The starting design is an antibody Fv that sits across a largely helical stretch of a DUF3077 domain-containing protein from Pseudomonas.

Target sequence: MNHQTLSETVQATPDLDGNKDLFNQLMAKVSKRAGAQTIYCELVVVQMLFHFAREAYASGIPLSSLRTAVDEAAVDVEHARTMGGSV

Starting design: VH: QVQLLESGGKLVKPGGSLRLSCAASGFTDNLGLLIWIRQAPGKGLEWISYIRELTGRKIYADSLMGRFTISRDNAKNSLYLQMNSLRTEDTAVYYCARLEVFLIIETDEDEVENHWGQGTLVTVSS VL: DIVMTQSPLSLPVTPGEPASISCRSSQSLVDSNGNTYLEWYLQKPGQSPQLLIYLASNRYSGVPDRFSGSGSGTDFTLKISRVEAEDAGVYYCMQVYNYKLTFGGGTKVEIK

A model of the two together, with the target as the first chain:
């Protein structure tokens, strides 16, 4: 495949300003898929989450921190739903 | 090389049970979706169920949810379909398939990989 | 549930001529971001189905450029610009818009 993986892209972006730009590009791709309840979107989003978690864990971030981040993101969304907001 | 191979199809009487298997090999990750689809003789394709490889999340077609159970054995890299209370209208070729969707970082396009087995025939007849 | 309706049921085609197959969904397959969640499959005689088109218009790897998909909303078309003998078989559309999968009834393409 002629594609650059997420891990390869992060390694190729060595400075702080470049890393902020990469993050914004990745968040835009997630946003383009957010709100759609399709298996395609789920497969892509779960793949992204898997690769982020793998790289974070390999870099020394504790597993408990990764689990907490996922759990708290869900709590945050459910809280927004009870306040009458959109998801 | 990626391969899916179904097995276990045979003749079964109405009311009986049968377990189908799909041996999966040649995949380099567990980020895809494993799917059962069937095709009655001379008829079209009908989706039965799928299971997410990573999470084990299962979804069933509404008409079949109560009688069929999908499962996976990660150690053997095998997909299963347990079929209970079989009826004559369950007579079909049963396919397993795999779907994986890849994010392309350089563009906004997704790519897919899709593979099908060759099918296994289940006949439900008195 | 999303119902997928295909037409025609059968399509005899002379080699070298174009073919066009229609698929309609009972509700829109387009998400808020403009993606269209429709796939096309070909099942050649005696073979398993194979993917031709995903996301309504993207050709799957190895699929010849004579195949093209178009449409949005509820109306979709698969076109074959010049039909070849190896294109004979049954063509299915399938929606992947929600967490369920639904096939159309199929269109049999026969080479005359």
């Amino acid at each position: 495949m002629n594609h650059q993986t997420l891990s390869e892209t992060v390694q190729a972006t060595p400075d702080l300003d470049g890393n902020k730009d990469l993050f914004n590009q990745l968040m835009a791709k997630v946003s383009k898929r957010a709100g759609a309840q399709t298996i395609y979107c789920e497969l892509v989003v779960v793949q992204m989450l898997f690769h982020f978690a793998r790289e974070a864990y390999a870099s020394g971030i504790p597993l408990s921190s990764l689990r907490t981040a996922v759990d708290e993101a869900a709590v945050d969304v459910e809280h927004a739903r009870t306040m009458g907001g959109s998801v | 090389q990626v391969q899916l191979l179904e097995s276990g199809g045979k003749l079964v009487k109405p009311g009986g049970s049968l377990r189908l298997s799909c041996a999966a090999s040649g995949f380099t990750d567990n980020l895809g979706l494993l799917i059962w689809i069937r095709q009655a003789p001379g008829k079209g394709l009908e989706w039965i169920s799928y299971i997410r490889e990573l999470t084990g999340r299962k979804i069933y077609a509404d008409s079949l949810m109560g009688r069929f159970t999908i499962s996976r054995d990660n150690a053997k890299n095998s997909l299963y379909l347990q079929m209970n209370s079989l009826r004559t209208e369950d007579t079909a070729v049963y396919y397993c398939a795999r779907l994986e969707v890849f994010l392309i970082i350089e563009t906004d396009e997704d790519e897919v990989e899709n593979h099908w087995g060759q099918g296994t025939l289940v006949t439900v007849s008195s | 549930d999303i119902v997928m309706t295909q037409s025609p049921l059968s399509l005899p085609v002379t080699p070298g001529e174009p073919a066009s197959i229609s698929c309609r969904s009972s509700q829109s397959l387009v998400d808020s971001n403009g993606n269209t969640y429709l796939e096309w499959y070909l099942q050649k005689p005696g073979q398993s189905p194979q993917l031709l088109i995903y996301l309504a218009s993207n050709r799957y790897s190895g699929v010849p450029d004579r195949f093209s998909g178009s449409g949005s909303g509820t109306d979709f078309t698969l076109k074959i610009s010049r039909v070849e003998a190896e294109d004979a078989g049954v063509y299915y559309c399938m929606q992947v818009y929600n967490y369920k999968l639904t096939f159309g009834g199929g269109t049999k393409v026969e080479i005359k």

Residues are numbered sequentially along each chain, not by an antibody convention. The heavy-chain CDR-H1 and CDR-H2 loops lie along the target helix carrying I39, E42, L43 and F50. The long CDR-H3 lays hydrophobic side chains against target Y40 and V44 and brings acidic ones to target K29, K32 and R33. The light chain gathers around target Y40 and the loop just before it.

However plausible they look, all the structures and binding effects here are computed predictions, not measurements. Each mutant is made from the best design so far, the incumbent, and compared with it.

Heavy-chain Y50V, in CDR-H2, gives a poorer predicted binder. The tyrosine rests against target I39, and valine may be too short to take its place. The mutant cannot be placed on the target with confidence, so that explanation is tentative.

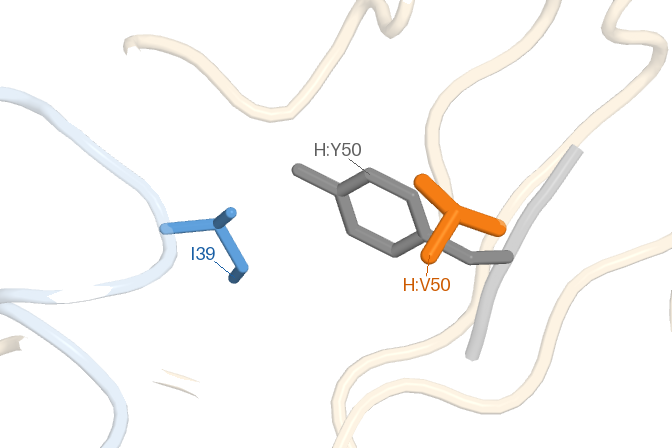
Heavy-chain Y50V overlaid on the incumbent's pose near target I39, with the old side chain in gray, the new one in orange and the target in blue. In every panel, a dashed line is a polar contact in that particular model; a bond that most other predictions lack is treated as absent in the text.

With heavy-chain R52I, also in CDR-H2, the modelled interface improves greatly. Arginine forms a salt bridge with target E42 and touches L43, whereas isoleucine packs against target I39 and E42. Nearby, heavy-chain L33 gains target L43 and heavy-chain L54 gains target V46, though some contacts elsewhere go, including a backbone hydrogen bond to target Q47. A compact hydrophobic side chain probably suits this face of the helix better than a long charged one. This mutant becomes the incumbent.

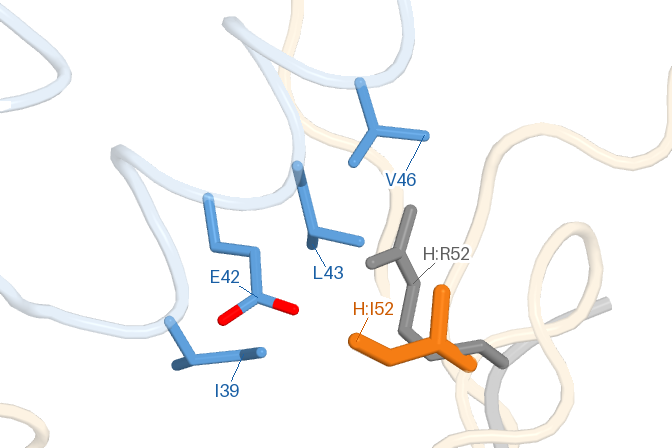
Heavy-chain R52I with target I39, E42, L43 and V46.

Light-chain V96P, in CDR-L3, leaves predicted binding about the same. Valine and proline both lie against target Y40, so either small nonpolar side chain seems able to fill the space. A tie leaves the incumbent in place.

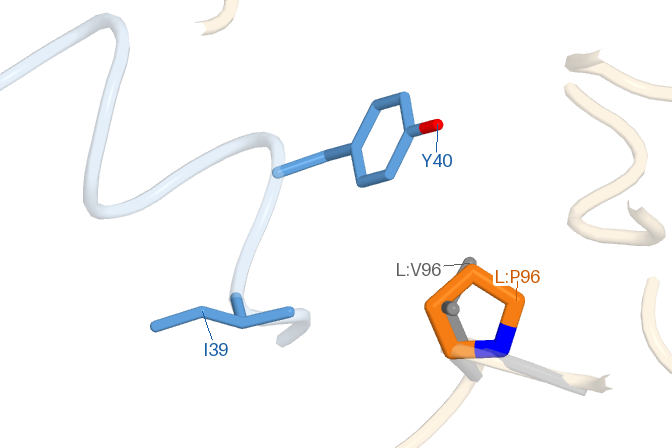
Light-chain V96P near target I39 and Y40, with the incumbent overlaid on the mutant's pose.

Heavy-chain Y50F makes no real difference to the modelled interface. Phenylalanine meets target I39 just as tyrosine does. Set beside the valine result, this suggests that the large ring is the useful part and the hydroxyl is dispensable.

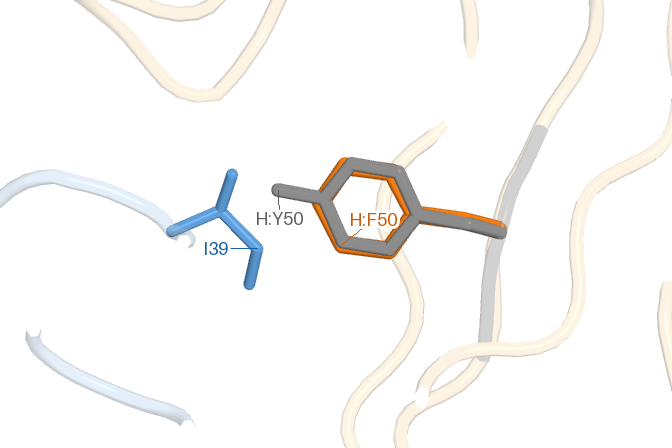
Heavy-chain Y50F beside target I39, with the incumbent overlaid on the mutant's pose.

The CDR-L3 mutant light-chain Y97W is neither a better nor a poorer predicted binder. Tyrosine only grazes target Q37 and T38, while tryptophan settles against T38, and its light-chain neighbours N98 and Y99 gain backbone hydrogen bonds with target Q37. Heavy-chain D108, however, loses its salt bridge to target K29, and the gains and losses may cancel.

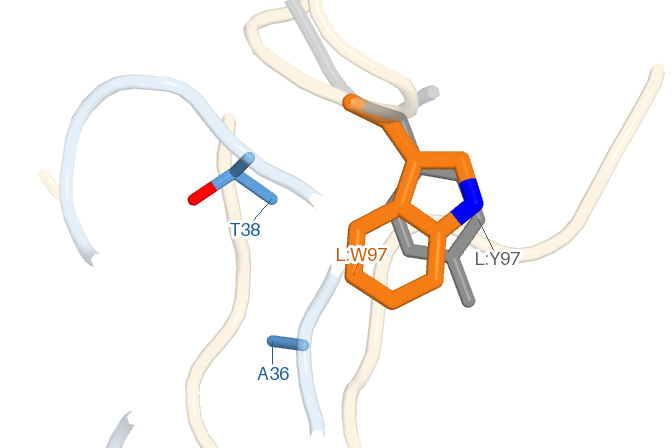
Light-chain Y97W with target A36 and T38.

Heavy-chain R57Y, in CDR-H2, is a far poorer predicted binder. The arginine pairs with target E42 through a salt bridge that neutral tyrosine cannot make. Losing that charge partner is a likely cause, although the mutant yields no reliable pose in which to check it.

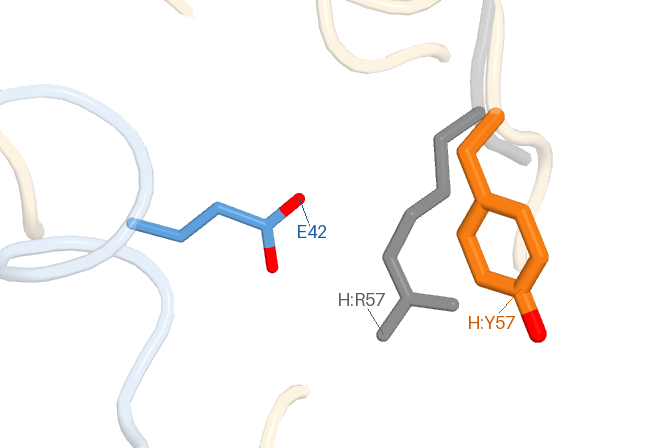
Heavy-chain R57Y overlaid on the incumbent's pose beside target E42.

The modelled interface deteriorates sharply with heavy-chain G32Y, in CDR-H1. Glycine makes only glancing contact with target L43, and the mutant's position on the target is uncertain. There may be no room for a ring here, or the loop may need a backbone shape that glycine adopts easily.

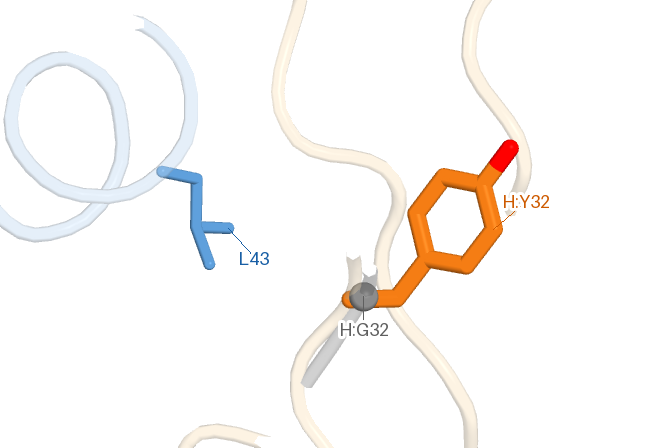
Heavy-chain G32Y overlaid on the incumbent's pose near target L43.

Predicted binding holds steady with heavy-chain D108E, in CDR-H3. In the incumbent, aspartate forms salt bridges with target K29, K32 and R33, plus a backbone hydrogen bond to R33. The longer glutamate keeps only the bridge to K32. Individual pairings with these flexible basic side chains seem to be worth little, at least while an acid stays nearby.

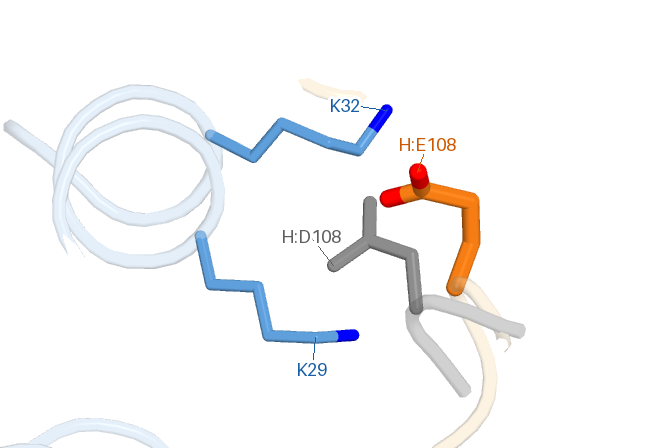
Heavy-chain D108E with target K29 and K32, the incumbent overlaid on the mutant's pose.

Light-chain L55G, in CDR-L2, is about as good a predicted binder as the incumbent. Leucine touches target Y40, whereas glycine has no lasting contact, and heavy-chain V112 and light-chain Y37 also come away from that ring. The contacts do not explain why this costs so little, though heavy-chain I105 does pick up target L26.

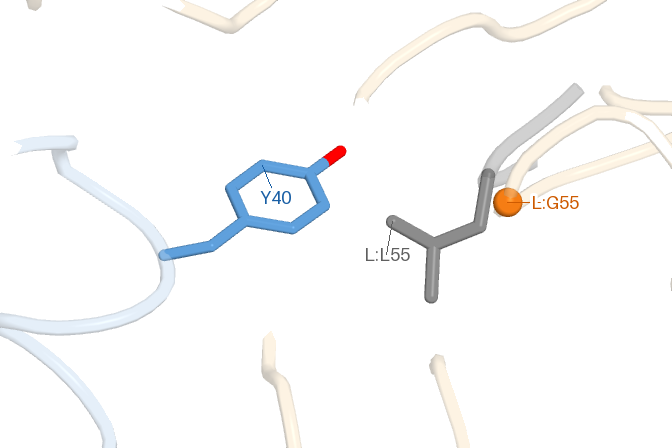
Light-chain L55G beside target Y40.

Shortening a CDR-H3 side chain with heavy-chain L103V has little effect on predicted binding. Valine keeps leucine's contacts with target K29 and V44 but no longer reaches M48, while heavy-chain I105 gains target L22 and L26. The reach to target M48 appears to be optional.

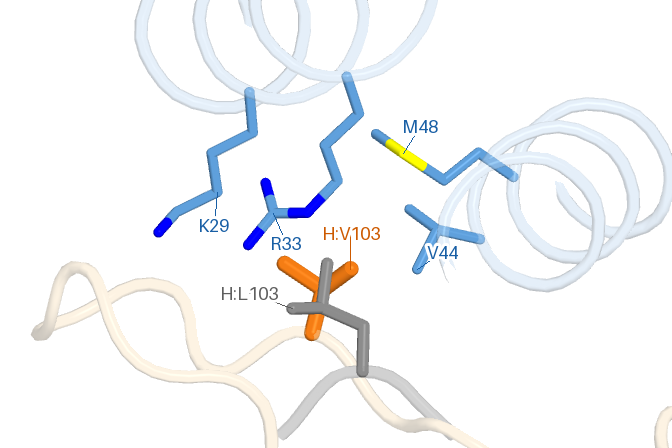
Heavy-chain L103V with target K29, R33, V44 and M48.

With the framework mutation light-chain Y54R, the modelled interface neither improves nor deteriorates. The incumbent's tyrosine only brushes target Y40, and arginine finds no steady partner. Some neighbouring packing on target Y40 is lost, but the position itself looks peripheral.

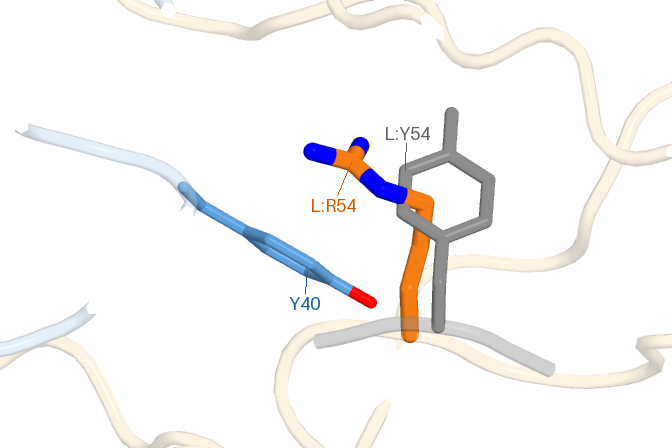
Light-chain Y54R near target Y40.

Heavy-chain D110L, in CDR-H3, is a better predicted binder. Aspartate offers a salt bridge to target R33, while leucine nestles against R33, A34 and Y40 together. Heavy-chain L103 also trades target M48 for V30, among other shifts. The arginine's hydrocarbon stem, the alanine and the tyrosine ring probably form a nonpolar niche that rewards filling more than charge pairing. The mutation joins heavy-chain R52I in the incumbent.

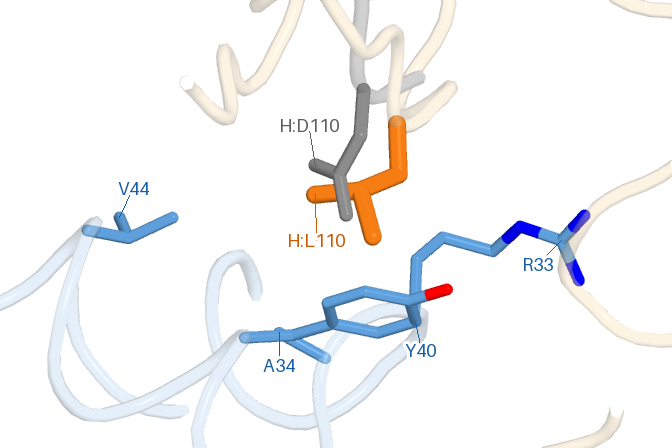
Heavy-chain D110L with target R33, A34, Y40 and V44.

Light-chain Y99F, in CDR-L3, leaves predicted binding essentially unchanged. Both rings lie across target Q37, T38, I39 and E42. As at heavy-chain position 50, the hydroxyl seems to add little to the aromatic packing.

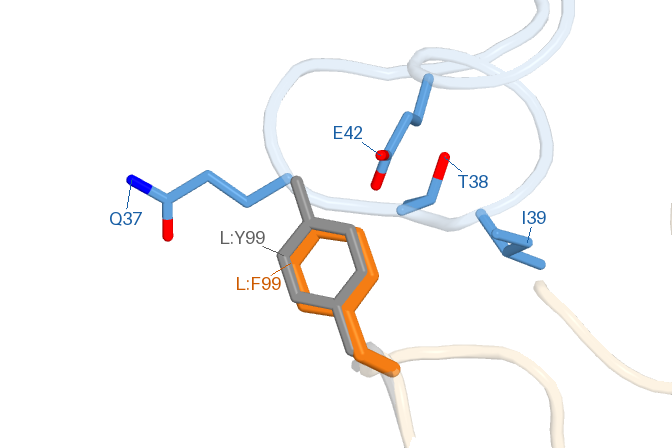
Light-chain Y99F with target Q37, T38, I39 and E42.

In CDR-H1, heavy-chain L31I gives a comparable predicted binder. Leucine touches target Q47 and F50, while isoleucine, which branches closer to the backbone, keeps only Q47. Leucine's contact with F50 is apparently too modest to be missed.

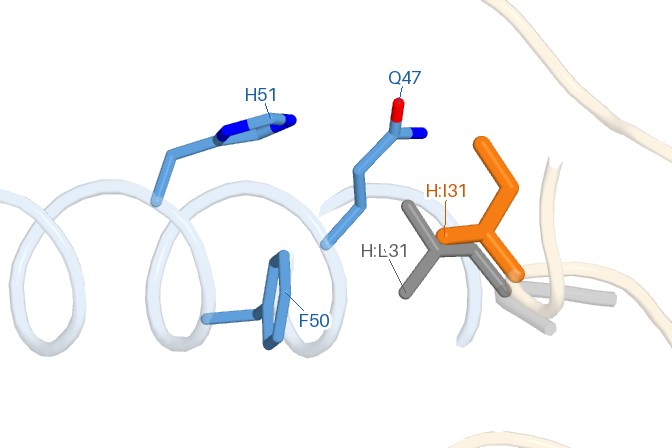
Heavy-chain L31I with target Q47, F50 and H51.

At the same position, heavy-chain L31F improves the modelled interface. Phenylalanine keeps target Q47 and F50 and extends to H51, and elsewhere heavy-chain L99 gains target Y40. A broad, flat ring probably covers this aromatic end of the target site better than either leucine or isoleucine can. This mutant takes over as the incumbent.

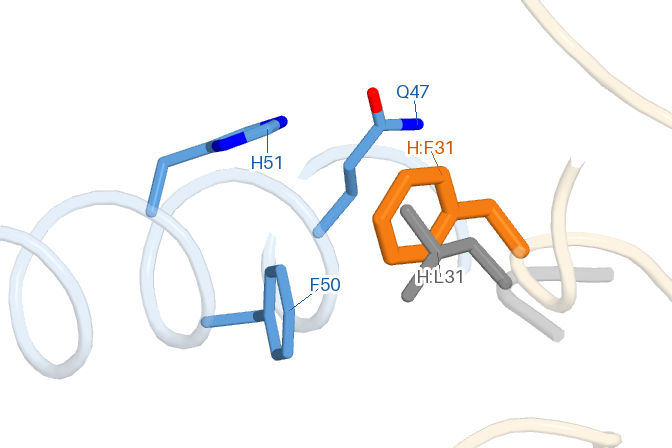
Heavy-chain L31F with target Q47, F50 and H51.

Predicted binding stays level with light-chain N35E, in CDR-L1. Asparagine hydrogen-bonds to target R33 and to the backbone of K32. Glutamate still lies against R33 and now forms a salt bridge with it, while light-chain N33 takes over the bond to the target K32 backbone. One polar arrangement seems to replace another of similar worth.

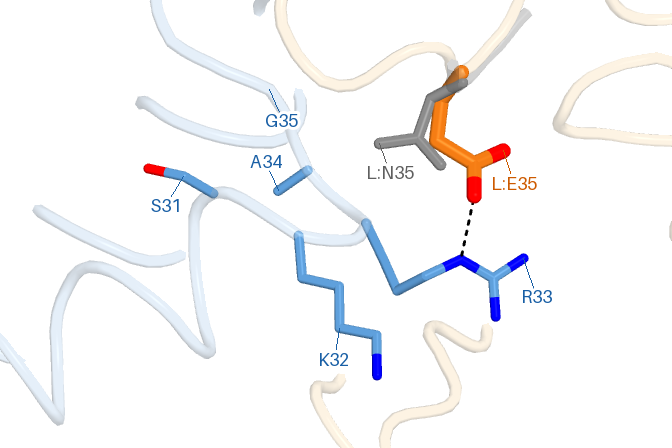
Light-chain N35E with target S31, K32, R33, A34 and G35.

Heavy-chain L110V makes a poorer predicted binder. Valine still touches target R33 and Y40 but loses A34, and heavy-chain L99 slips off target Y40. The nearby acids also rearrange, with heavy-chain D108 replacing E109 as the partner of target R33. Being hydrophobic is apparently not enough here, and leucine's extra reach may be what fills the niche.

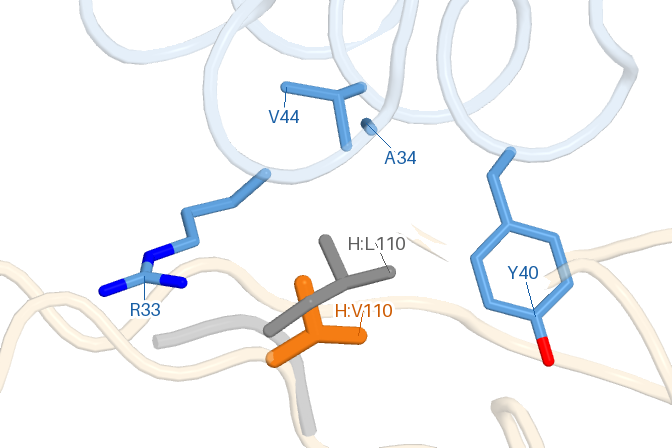
Heavy-chain L110V with target R33, A34, Y40 and V44.

With heavy-chain I52T, the modelled interface deteriorates. The incumbent's isoleucine packs against target I39, E42 and L43, which the smaller, more polar threonine only skims. Heavy-chain L54 and T55 also lose target V46. Together with the arginine result, this points to a need for compact nonpolar bulk that seats CDR-H2 on the helix.

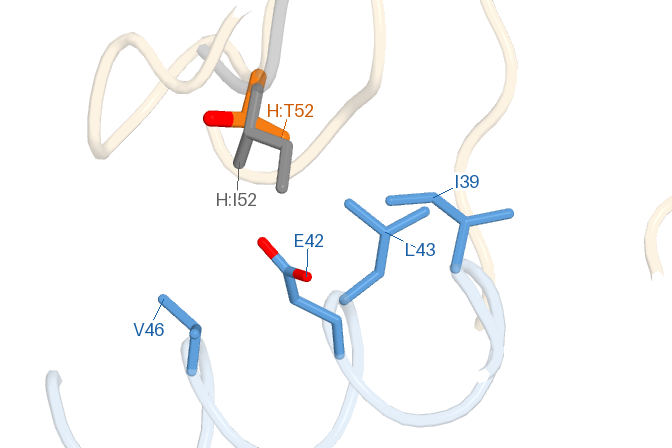
Heavy-chain I52T with target I39, E42, L43 and V46.

The best design overall carries heavy-chain R52I, D110L and L31F with an unchanged light chain. It is a far better predicted binder than the starting design, and its interface is modelled with confidence.

Final design: VH: QVQLLESGGKLVKPGGSLRLSCAASGFTDNFGLLIWIRQAPGKGLEWISYIIELTGRKIYADSLMGRFTISRDNAKNSLYLQMNSLRTEDTAVYYCARLEVFLIIETDELEVENHWGQGTLVTVSS VL: DIVMTQSPLSLPVTPGEPASISCRSSQSLVDSNGNTYLEWYLQKPGQSPQLLIYLASNRYSGVPDRFSGSGSGTDFTLKISRVEAEDAGVYYCMQVYNYKLTFGGGTKVEIK

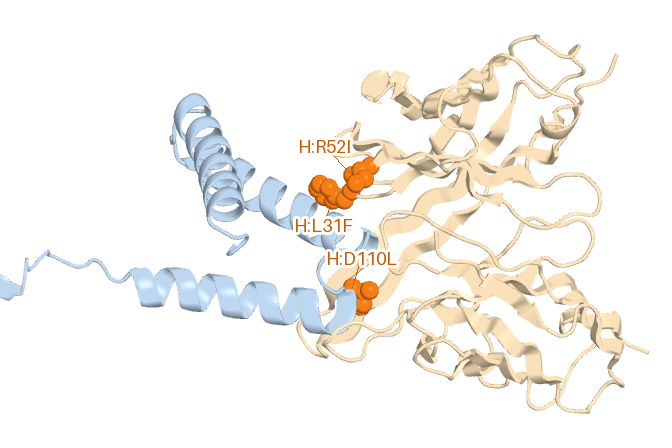
The final complex, with the target in pale blue, the binder in pale orange and the side chains from heavy-chain L31F, R52I and D110L as orange spheres.

Against this target, the predictions favor well-fitted hydrophobic side chains in each heavy-chain CDR. The largest gain comes from isoleucine at heavy-chain 52, against target I39, E42 and L43. Leucine suits heavy-chain 110, where it spans target R33, A34 and Y40, and phenylalanine suits heavy-chain 31, where it covers target Q47, F50 and H51. At heavy-chain 52 and 110, giving up a salt bridge for packing pays, but smaller side chains such as threonine at the former or valine at the latter lose ground.

The predictions also favor keeping heavy-chain R57 as the charge partner of target E42, an aromatic ring at heavy-chain 50 against target I39, and glycine at heavy-chain 32. Tyrosine at heavy-chain 57 or 32 and valine at heavy-chain 50 are the substitutions to avoid there. The light-chain contacts around target R33, Y40 and the loop between them are more forgiving, as are heavy-chain 103 and 108: the mutations tried at these sites reshuffle or preserve contacts without a clear change in predicted binding.